Biochemist: The target is an antibiotic biosynthesis monooxygenase from Pseudomonas.

Target sequence: MMTETSDSSGSTVVTEAVSIIEVQLQNEASLSCASRLSSLATTLRASPGCITYQALRSQTKRALWILAGFWESRQAMERHFGHPALSELISLLGPDSVNKVSASAFTPSGR

Starting minibinder: SREERIEEGKQKLFDAIDLFADLFGYDEEKREQVKSDAEPLVKLFGASSPDYIEAMAENLRKIVEQ

In silico complex, binder last:
Amino acid sequence: MMTETSDSSGSTVVTEAVSIIEVQLQNEASLSCASRLSSLATTLRASPGCITYQALRSQTKRALWILAGFWESRQAMERHFGHPALSELISLLGPDSVNKVSASAFTPSGR
Amino acid sequence: SREERIEEGKQKLFDAIDLFADLFGYDEEKREQVKSDAEPLVKLFGASSPDYIEAMAENLRKIVEQ
């Protein structure tokens, strides 16, 4: 019997929307900011209709992170924009650790 | 109107940002920078629902008050 990871449950899920929140840090030194972004992604991952939610560090642009959410529907993605935890994005701008935040939303072509 | 509700929510968010700035001692330049940097969030989240911006402002106020 082959051993498989927990993500091999056999469910087929199709991404219908993607949300990208970019967070540009002032410098790479803030372990606090990285931890806060990871915690935020974990919290948002529990949102209804979320396939996955990741805090990802750019390998090519200095001090750039994204919060990438993959959603079963556009409506699920839009509802999570009301999630209370998203006010953390404003809190991150407060200390001199974060220079900029932006947000984008995407759906499949033909929509 | 929807635009009026978004603008009302934005003003509430900016007021909450000012409370946050007072707590951390931001000068006027920094607090205006934070407001400007929050505007893309207002645009995207408000387009999904005008109420989401007001909710964000209220949640930020709760964080400040803790």

Structural biologist: Every structure and outcome here is a computed prediction, with no experimental confirmation.

Biochemist: The starting design is our reference. In the binder's third helix, Asn59 rests against target Pro84. Is predicted binding lost with Asn59→Lys?

Structural biologist: Yes, it is predicted to decline sharply, and the variant has no reliable placement on the target. Lysine is longer and charged, so it may fit poorly where a compact, neutral amide meets the proline ring.

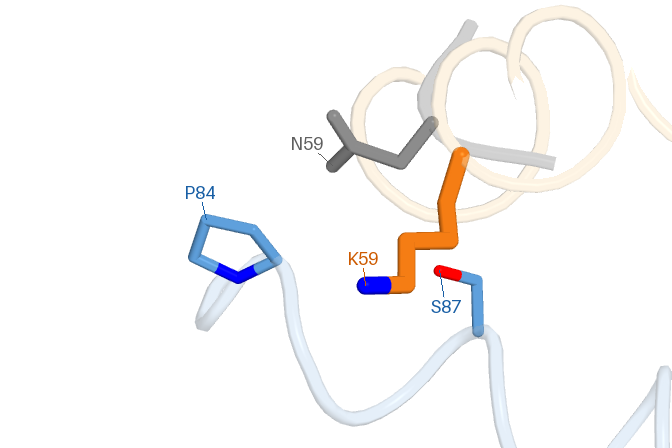
Asn59→Lys is overlaid on the reference pose near target Pro84 and Ser87, with the old side chain gray, the new one orange and target residues blue. Throughout, dashed lines are the polar contacts of just the one model drawn; only those that persist from model to model count as bonds in the text.

Biochemist: In the same binder helix, Tyr52 lies against target Arg79, Phe81 and Gly82. Would Tyr52→Trp help or hurt the interaction?

Structural biologist: It hurts badly in the prediction, leaving no convincing bound arrangement. Tryptophan is still aromatic, but its fused rings may be the wrong shape for this stretch of target helix.

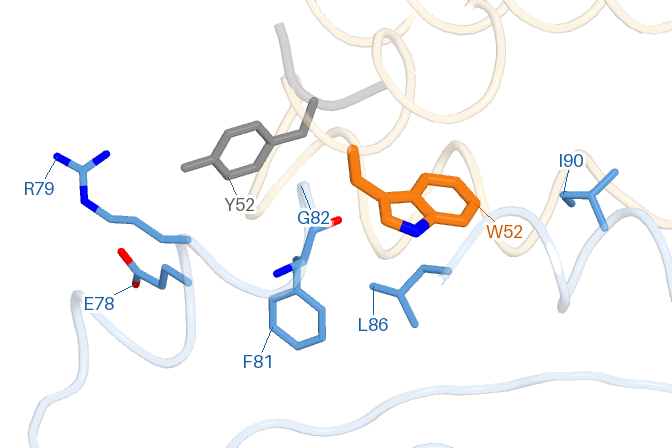
Tyr52→Trp is shown with target Glu78, Arg79, Phe81 and Gly82.

Biochemist: Lys30, in the binder's second helix, forms a salt bridge with target Asp96 and a hydrogen bond to the backbone of target Leu93. Is Lys30→Asp harmful or helpful to the complex?

Structural biologist: Very harmful to the modelled complex, whose geometry becomes uncertain. The likely cause is charge reversal: aspartate would repel Asp96, and it cannot replace lysine as a hydrogen bond donor.

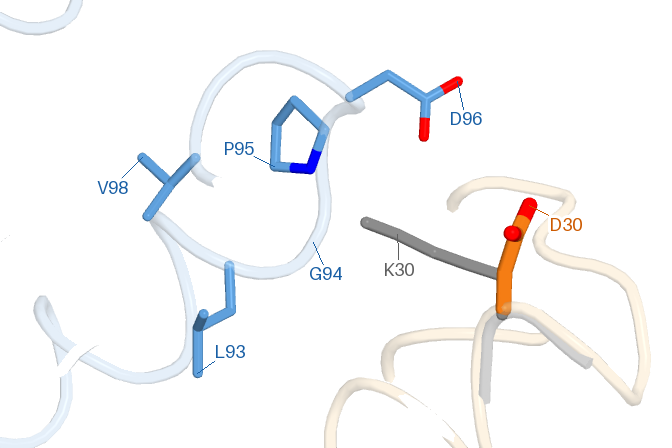
Lys30→Asp is overlaid on the reference pose near target Leu93, Pro95 and Asp96.

Biochemist: Phe45, also in the binder's second helix, contacts target Phe81 and Leu86. Up, down or flat: how does Phe45→Asp affect binding?

Structural biologist: Predicted binding goes far down, with no dependable docking. Those target residues form a greasy patch, and covering it with a carboxylate would probably mean stripping water from a charge for little return.

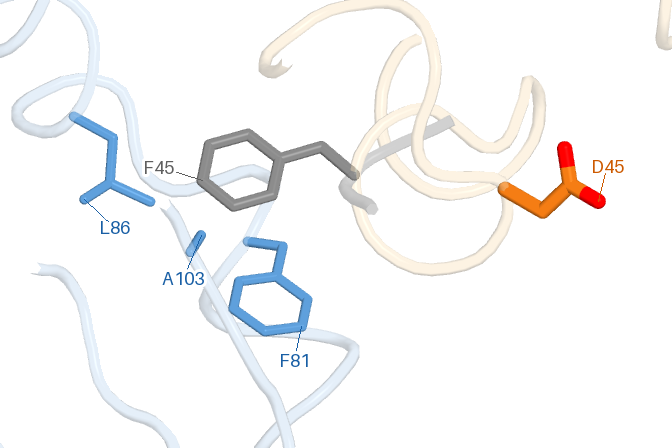
Phe45→Asp is overlaid on the reference pose near target Phe81, Leu86 and Ala103.

Biochemist: Back to binder Tyr52 and its target neighbours Arg79, Phe81 and Gly82. Is binding lost with Tyr52→Phe?

Structural biologist: Yes, computed binding falls steeply, and the binder's position is unresolved. Only the hydroxyl is removed, which suggests that it matters alongside ring shape. The reference shows no hydrogen bond from it to the target, though, so the contacts don't explain this loss.

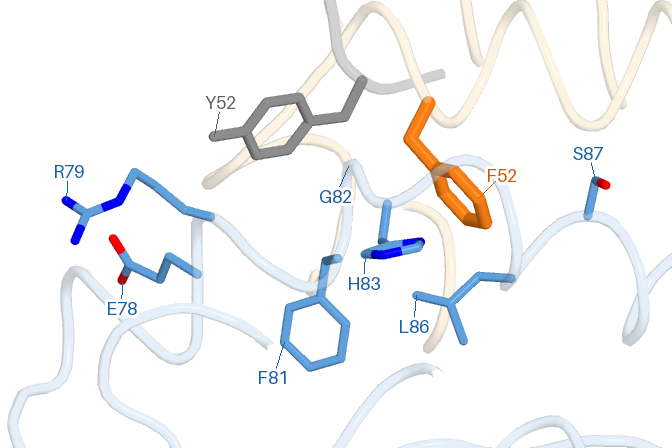
Tyr52→Phe is shown with target Glu78, Arg79, Phe81 and Gly82.

Biochemist: Gln33, in the binder's second helix, only grazes target Asn99. Would Gln33→Lys help or hurt?

Structural biologist: It helps predicted binding, and this variant becomes the reference. Lys33 makes a hydrogen bond to the backbone of Asn99, in a target strand. Its longer reach plausibly brings a donor to a site that glutamine struggles to engage.

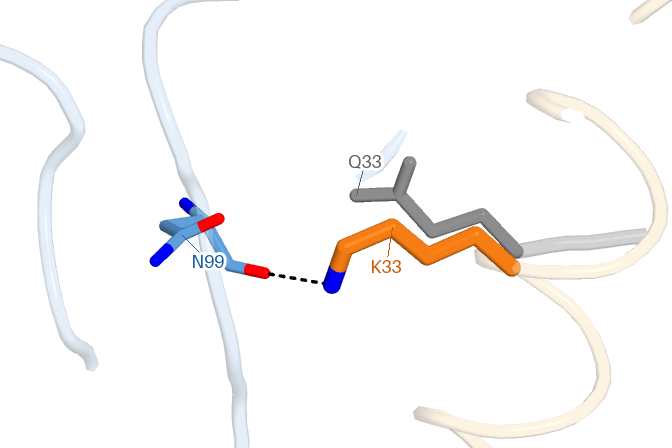
Gln33→Lys is shown with target Asn99.

Biochemist: Consider binder Phe45 again, against target Phe81 and Leu86. Is Phe45→Asn harmful or helpful?

Structural biologist: Strongly harmful by prediction, with no trustworthy complex. Asparagine is neutral, so aspartate's charge is probably only part of the trouble here. Both swaps remove a broad nonpolar ring that this patch appears to need.

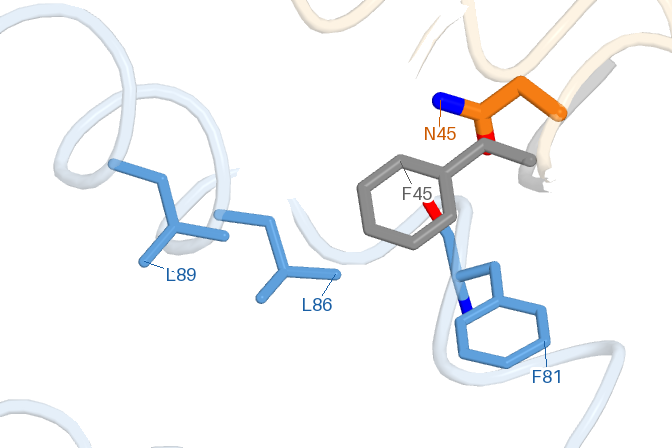
Phe45→Asn is overlaid on the reference pose near target Phe81, Leu86 and Leu89.

Biochemist: Binder Lys33 now has that hydrogen bond to the backbone of target Asn99. Does Lys33→Thr send binding up, down or leave it flat?

Structural biologist: Down, in the prediction, so lysine stays. Thr33 makes no consistent contact with the target. Threonine can donate a hydrogen bond too, but it is presumably too short to span the gap.

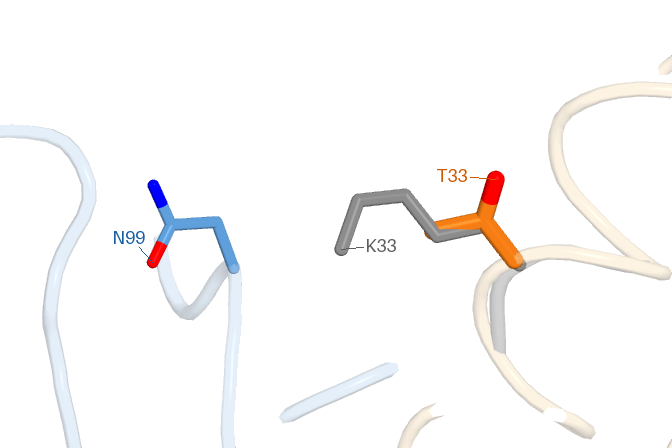
Lys33→Thr is shown with target Asn99.

Biochemist: Met56, in the binder's third helix, nestles against target Leu86, Ser87 and Ile90. Is binding lost with Met56→Val?

Structural biologist: Yes, a large loss is predicted, and no clear binding mode emerges. Valine is hydrophobic but short, so it probably leaves a space that methionine fills. Its branching near the backbone also suits helices less well.

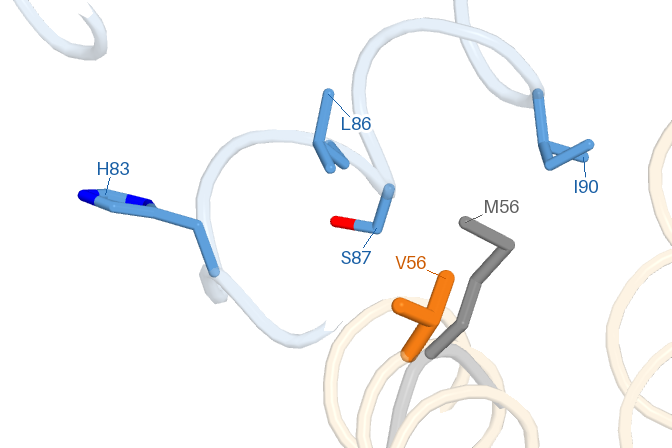
Met56→Val is overlaid on the reference pose near target Leu86, Ser87 and Ile90.

Biochemist: Phe24, in the binder's first helix, has no persistent contact with the target. Would Phe24→Lys help or hurt the interaction?

Structural biologist: It helps the modelled interaction greatly, giving a new reference. Lys24 has no lasting target contact either, but binder Tyr26 and Lys30 now meet target Pro95, and binder Asp37 meets target Val101. The effect may be indirect, perhaps through how the binder's helices settle together. Direct contacts don't account for it.

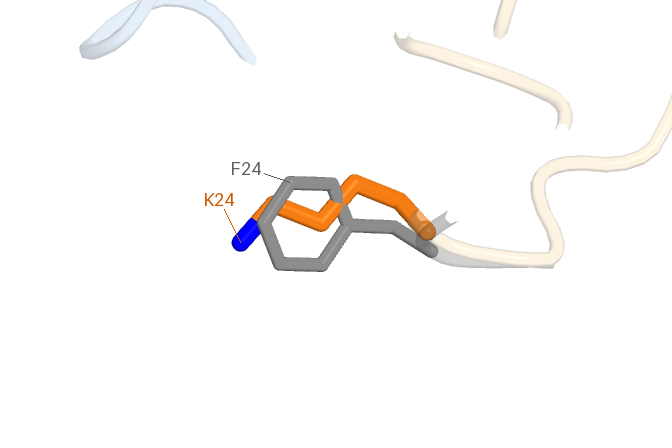
Phe24→Lys is shown with no target residue near enough to draw.

Biochemist: In that same binder helix, Ile17 touches target Ile90. Is Ile17→Pro harmful or helpful to the complex?

Structural biologist: Severely harmful, according to the prediction, which cannot place the binder with confidence. Proline lacks the backbone amide hydrogen that a helix relies on, so it likely distorts the helix as well as disturbing a hydrophobic contact.

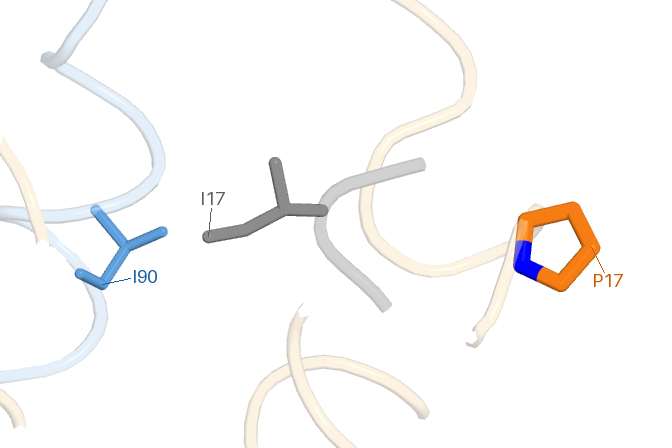
Ile17→Pro is overlaid on the reference pose near target Ile90.

Biochemist: One turn along, binder Phe20 leans on target Ser91. Up, down or flat for Phe20→Leu?

Structural biologist: Up for predicted binding, and the swap joins the reference. Leu20 only brushes target Ile90 and Ser91, while binder Ile63 gains contact with target Ser87. A smaller hydrophobic side chain may let the neighbouring surfaces settle closer.

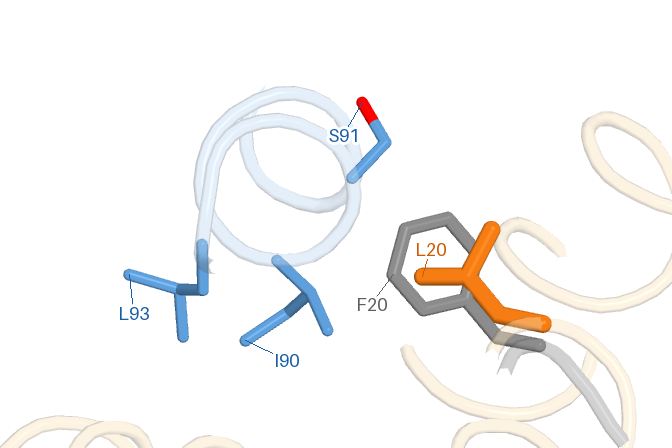
Phe20→Leu is shown with target Ile90, Ser91 and Leu93.

Biochemist: Ser48, in the binder's second helix, sits against target Glu78. Is binding lost with Ser48→Tyr?

Structural biologist: No, it is predicted to be roughly preserved, and the reference keeps serine. Tyr48 touches target Met77, Glu78 and Phe81. Binder Tyr52 adds a hydrogen bond to the Glu78 backbone, and binder Pro40 reaches target Val101. However, binder Leu41 loses target Leu89 and Val101, and binder Phe45 loses target Ile21, so the gains and losses seem to cancel.

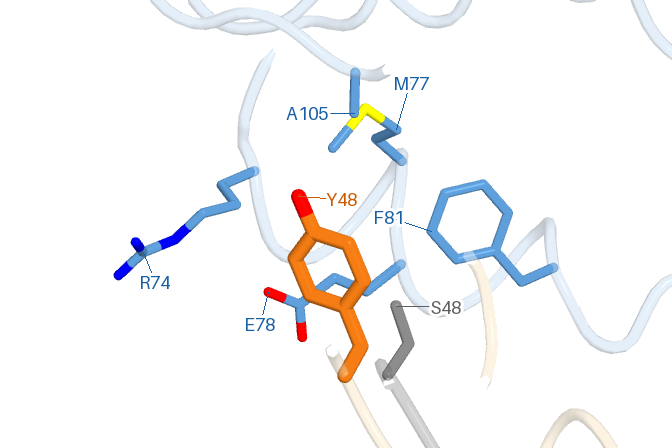
Ser48→Tyr is shown with target Met77, Glu78 and Phe81.

Biochemist: In the current reference, binder Lys24 just skims target Ser91 and Leu93. Would Lys24→Gln help or hurt?

Structural biologist: It hurts computed binding. Gln24 holds no stable target contact, binder Tyr26 loses target Pro95, and binder Ile63 loses target Ser87. Binder Lys30 gains a hydrogen bond to the target's Gly94 backbone and binder Met56 packs against Ser87, apparently without compensating. Lysine's charge or length may matter beyond simple polarity.

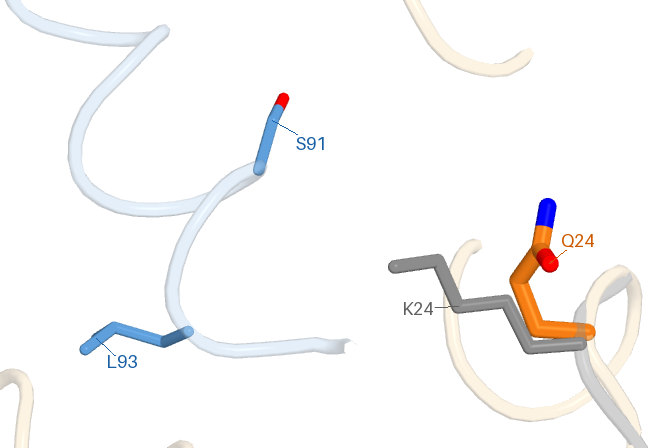
Lys24→Gln is shown with target Ser91 and Leu93.

Biochemist: Pro40, in the binder's second helix, meets Ser102 on a target strand. Is Pro40→Tyr harmful or helpful?

Structural biologist: Very harmful in the prediction, with no well-defined complex. Proline is compact, and a bulky tyrosine may prevent this helix from lying close to the strand.

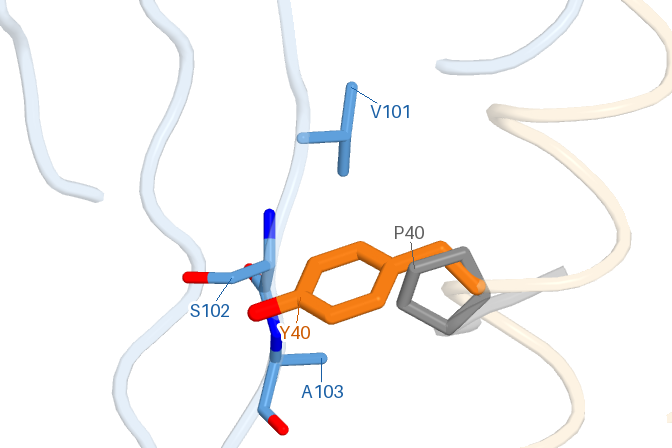
Pro40→Tyr is overlaid on the reference pose near target Val101, Ser102 and Ala103.

Biochemist: Binder Asn59 still rests on target Pro84. Up, down or flat: what does Asn59→Glu do?

Structural biologist: Expected binding goes a long way down, and the docking is unreliable. Longer side chains of either charge fare poorly here, which points to a need for asparagine's size or hydrogen bonding geometry.

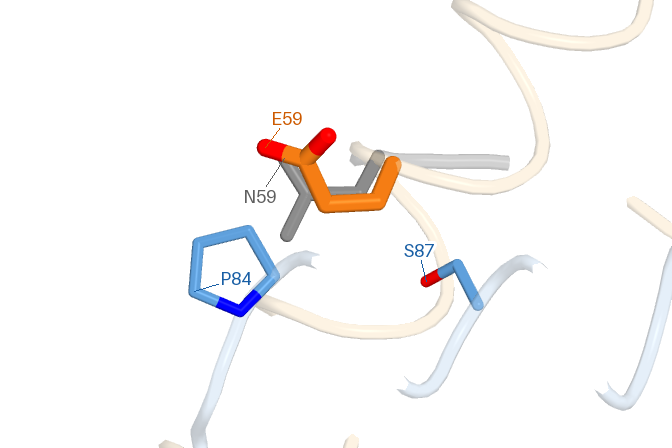
Asn59→Glu is overlaid on the reference pose near target Pro84 and Ser87.

Biochemist: Tyr26, in the loop after the binder's first helix, covers target Gly94 and Pro95. Is binding lost with Tyr26→Leu?

Structural biologist: No, modelled binding is about the same, and tyrosine stays in the reference. Leu26 retains the Pro95 contact, while binder Lys24 gains a hydrogen bond to the backbone of target Leu93. A nonpolar surface against the proline may be enough, with or without a ring.

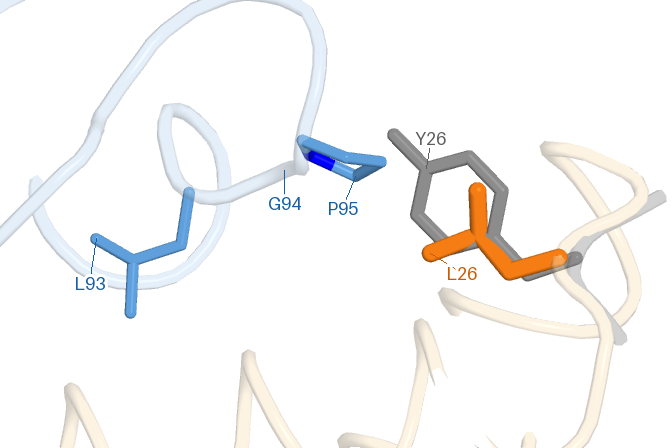
Tyr26→Leu is shown with target Leu93, Gly94 and Pro95.

Biochemist: Binder Met56 currently contacts target Leu86 and Ile90, and its backbone makes a hydrogen bond to target Ser87. Would Met56→Phe help or hurt?

Structural biologist: It is predicted to help, and this becomes the reference. Phe56 keeps the hydrogen bond and lies against Leu86, Ser87 and Ile90, probably filling the space more fully than methionine or valine. Elsewhere, binder Lys30 regains its salt bridge with target Asp96, and binder Lys33 adds contact with target Pro95 and a hydrogen bond to the target's Val98 backbone. Binder Ile17, Tyr26 and Val34 lose target Ile90, Gly94 and Leu93 respectively, so a wider shift may contribute.

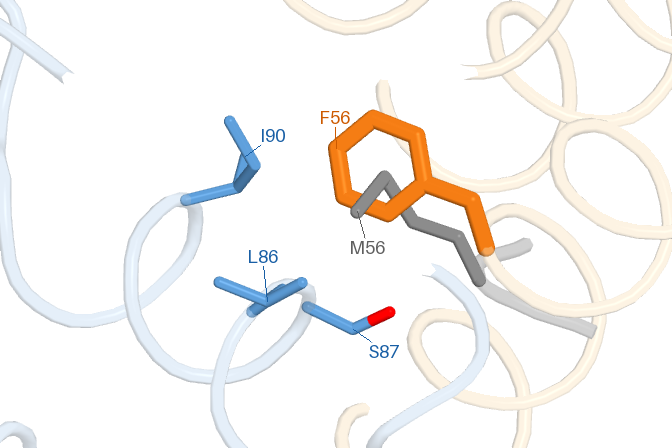
Met56→Phe is shown with target Leu86, Ser87 and Ile90.

Biochemist: Binder Asn59 now makes a hydrogen bond to the backbone of target Gly82, besides touching target Pro84. Is Asn59→His harmful or helpful?

Structural biologist: Harmful, with a large predicted loss. His59 still touches Pro84, but the Gly82 hydrogen bond is gone, and binder Leu20 loses target Ser91. Taken with lysine and glutamate, this suggests that the small amide has a fit the larger side chains cannot copy.

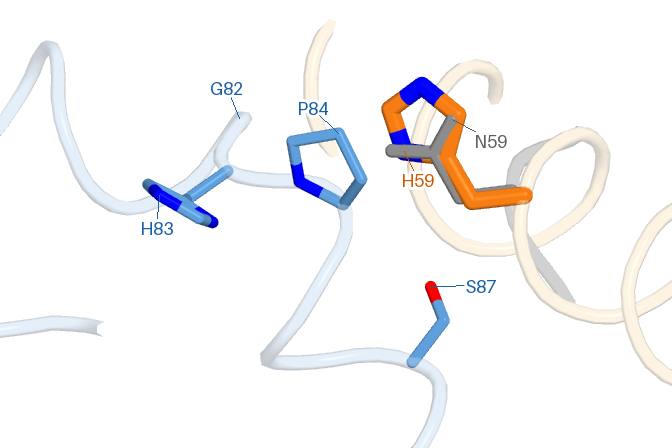
Asn59→His is shown with target Gly82, His83, Pro84 and Ser87.

Biochemist: Which design ranks best overall?

Structural biologist: The one carrying Gln33→Lys, Phe24→Lys, Phe20→Leu and Met56→Phe. Its predicted binding is far better than that of the start, and its interface is confidently modelled.

Its sequence is: SREERIEEGKQKLFDAIDLLADLKGYDEEKREKVKSDAEPLVKLFGASSPDYIEAFAENLRKIVEQ

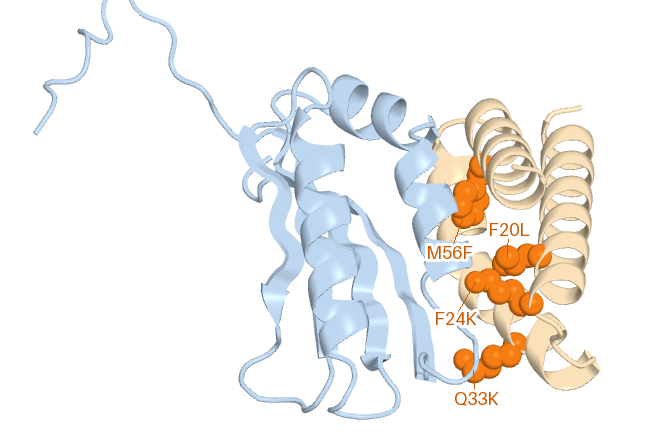
The whole final complex is shown with the target pale blue, the binder pale orange and the side chains that differ from the start as orange spheres.

Biochemist: So what does this target want from a binder?

Structural biologist: The predictions favor large hydrophobic side chains over target Phe81, Leu86 and Ile90. Binder Phe45 and Phe56 supply them, supported by Leu44 and Leu60, which no variant tests. Beside that patch, the binder seems to need specific residues: tyrosine at 52, and asparagine at 59 to bond with the target's Gly82 backbone.

Along the target's loop and adjoining strand, the predictions favor long, positive donors: binder Lys30 for target Asp96, and binder Lys33 for the backbone of target Val98 and Asn99. Compact Pro40 suits the binder's approach to that strand. In the binder's first helix, leucine at 20 and lysine at 24 are preferred to phenylalanine, probably for indirect reasons. Binder position 26 tolerates leucine and 48 tolerates tyrosine, with no clear gain.

The binder changes to avoid, on these predictions, are small polar residues at 45, short side chains at 33 or 56, a negative charge at 30, bulk at 40 and proline at 17. Even seemingly mild replacements for Tyr52 or Asn59 are strongly disfavored.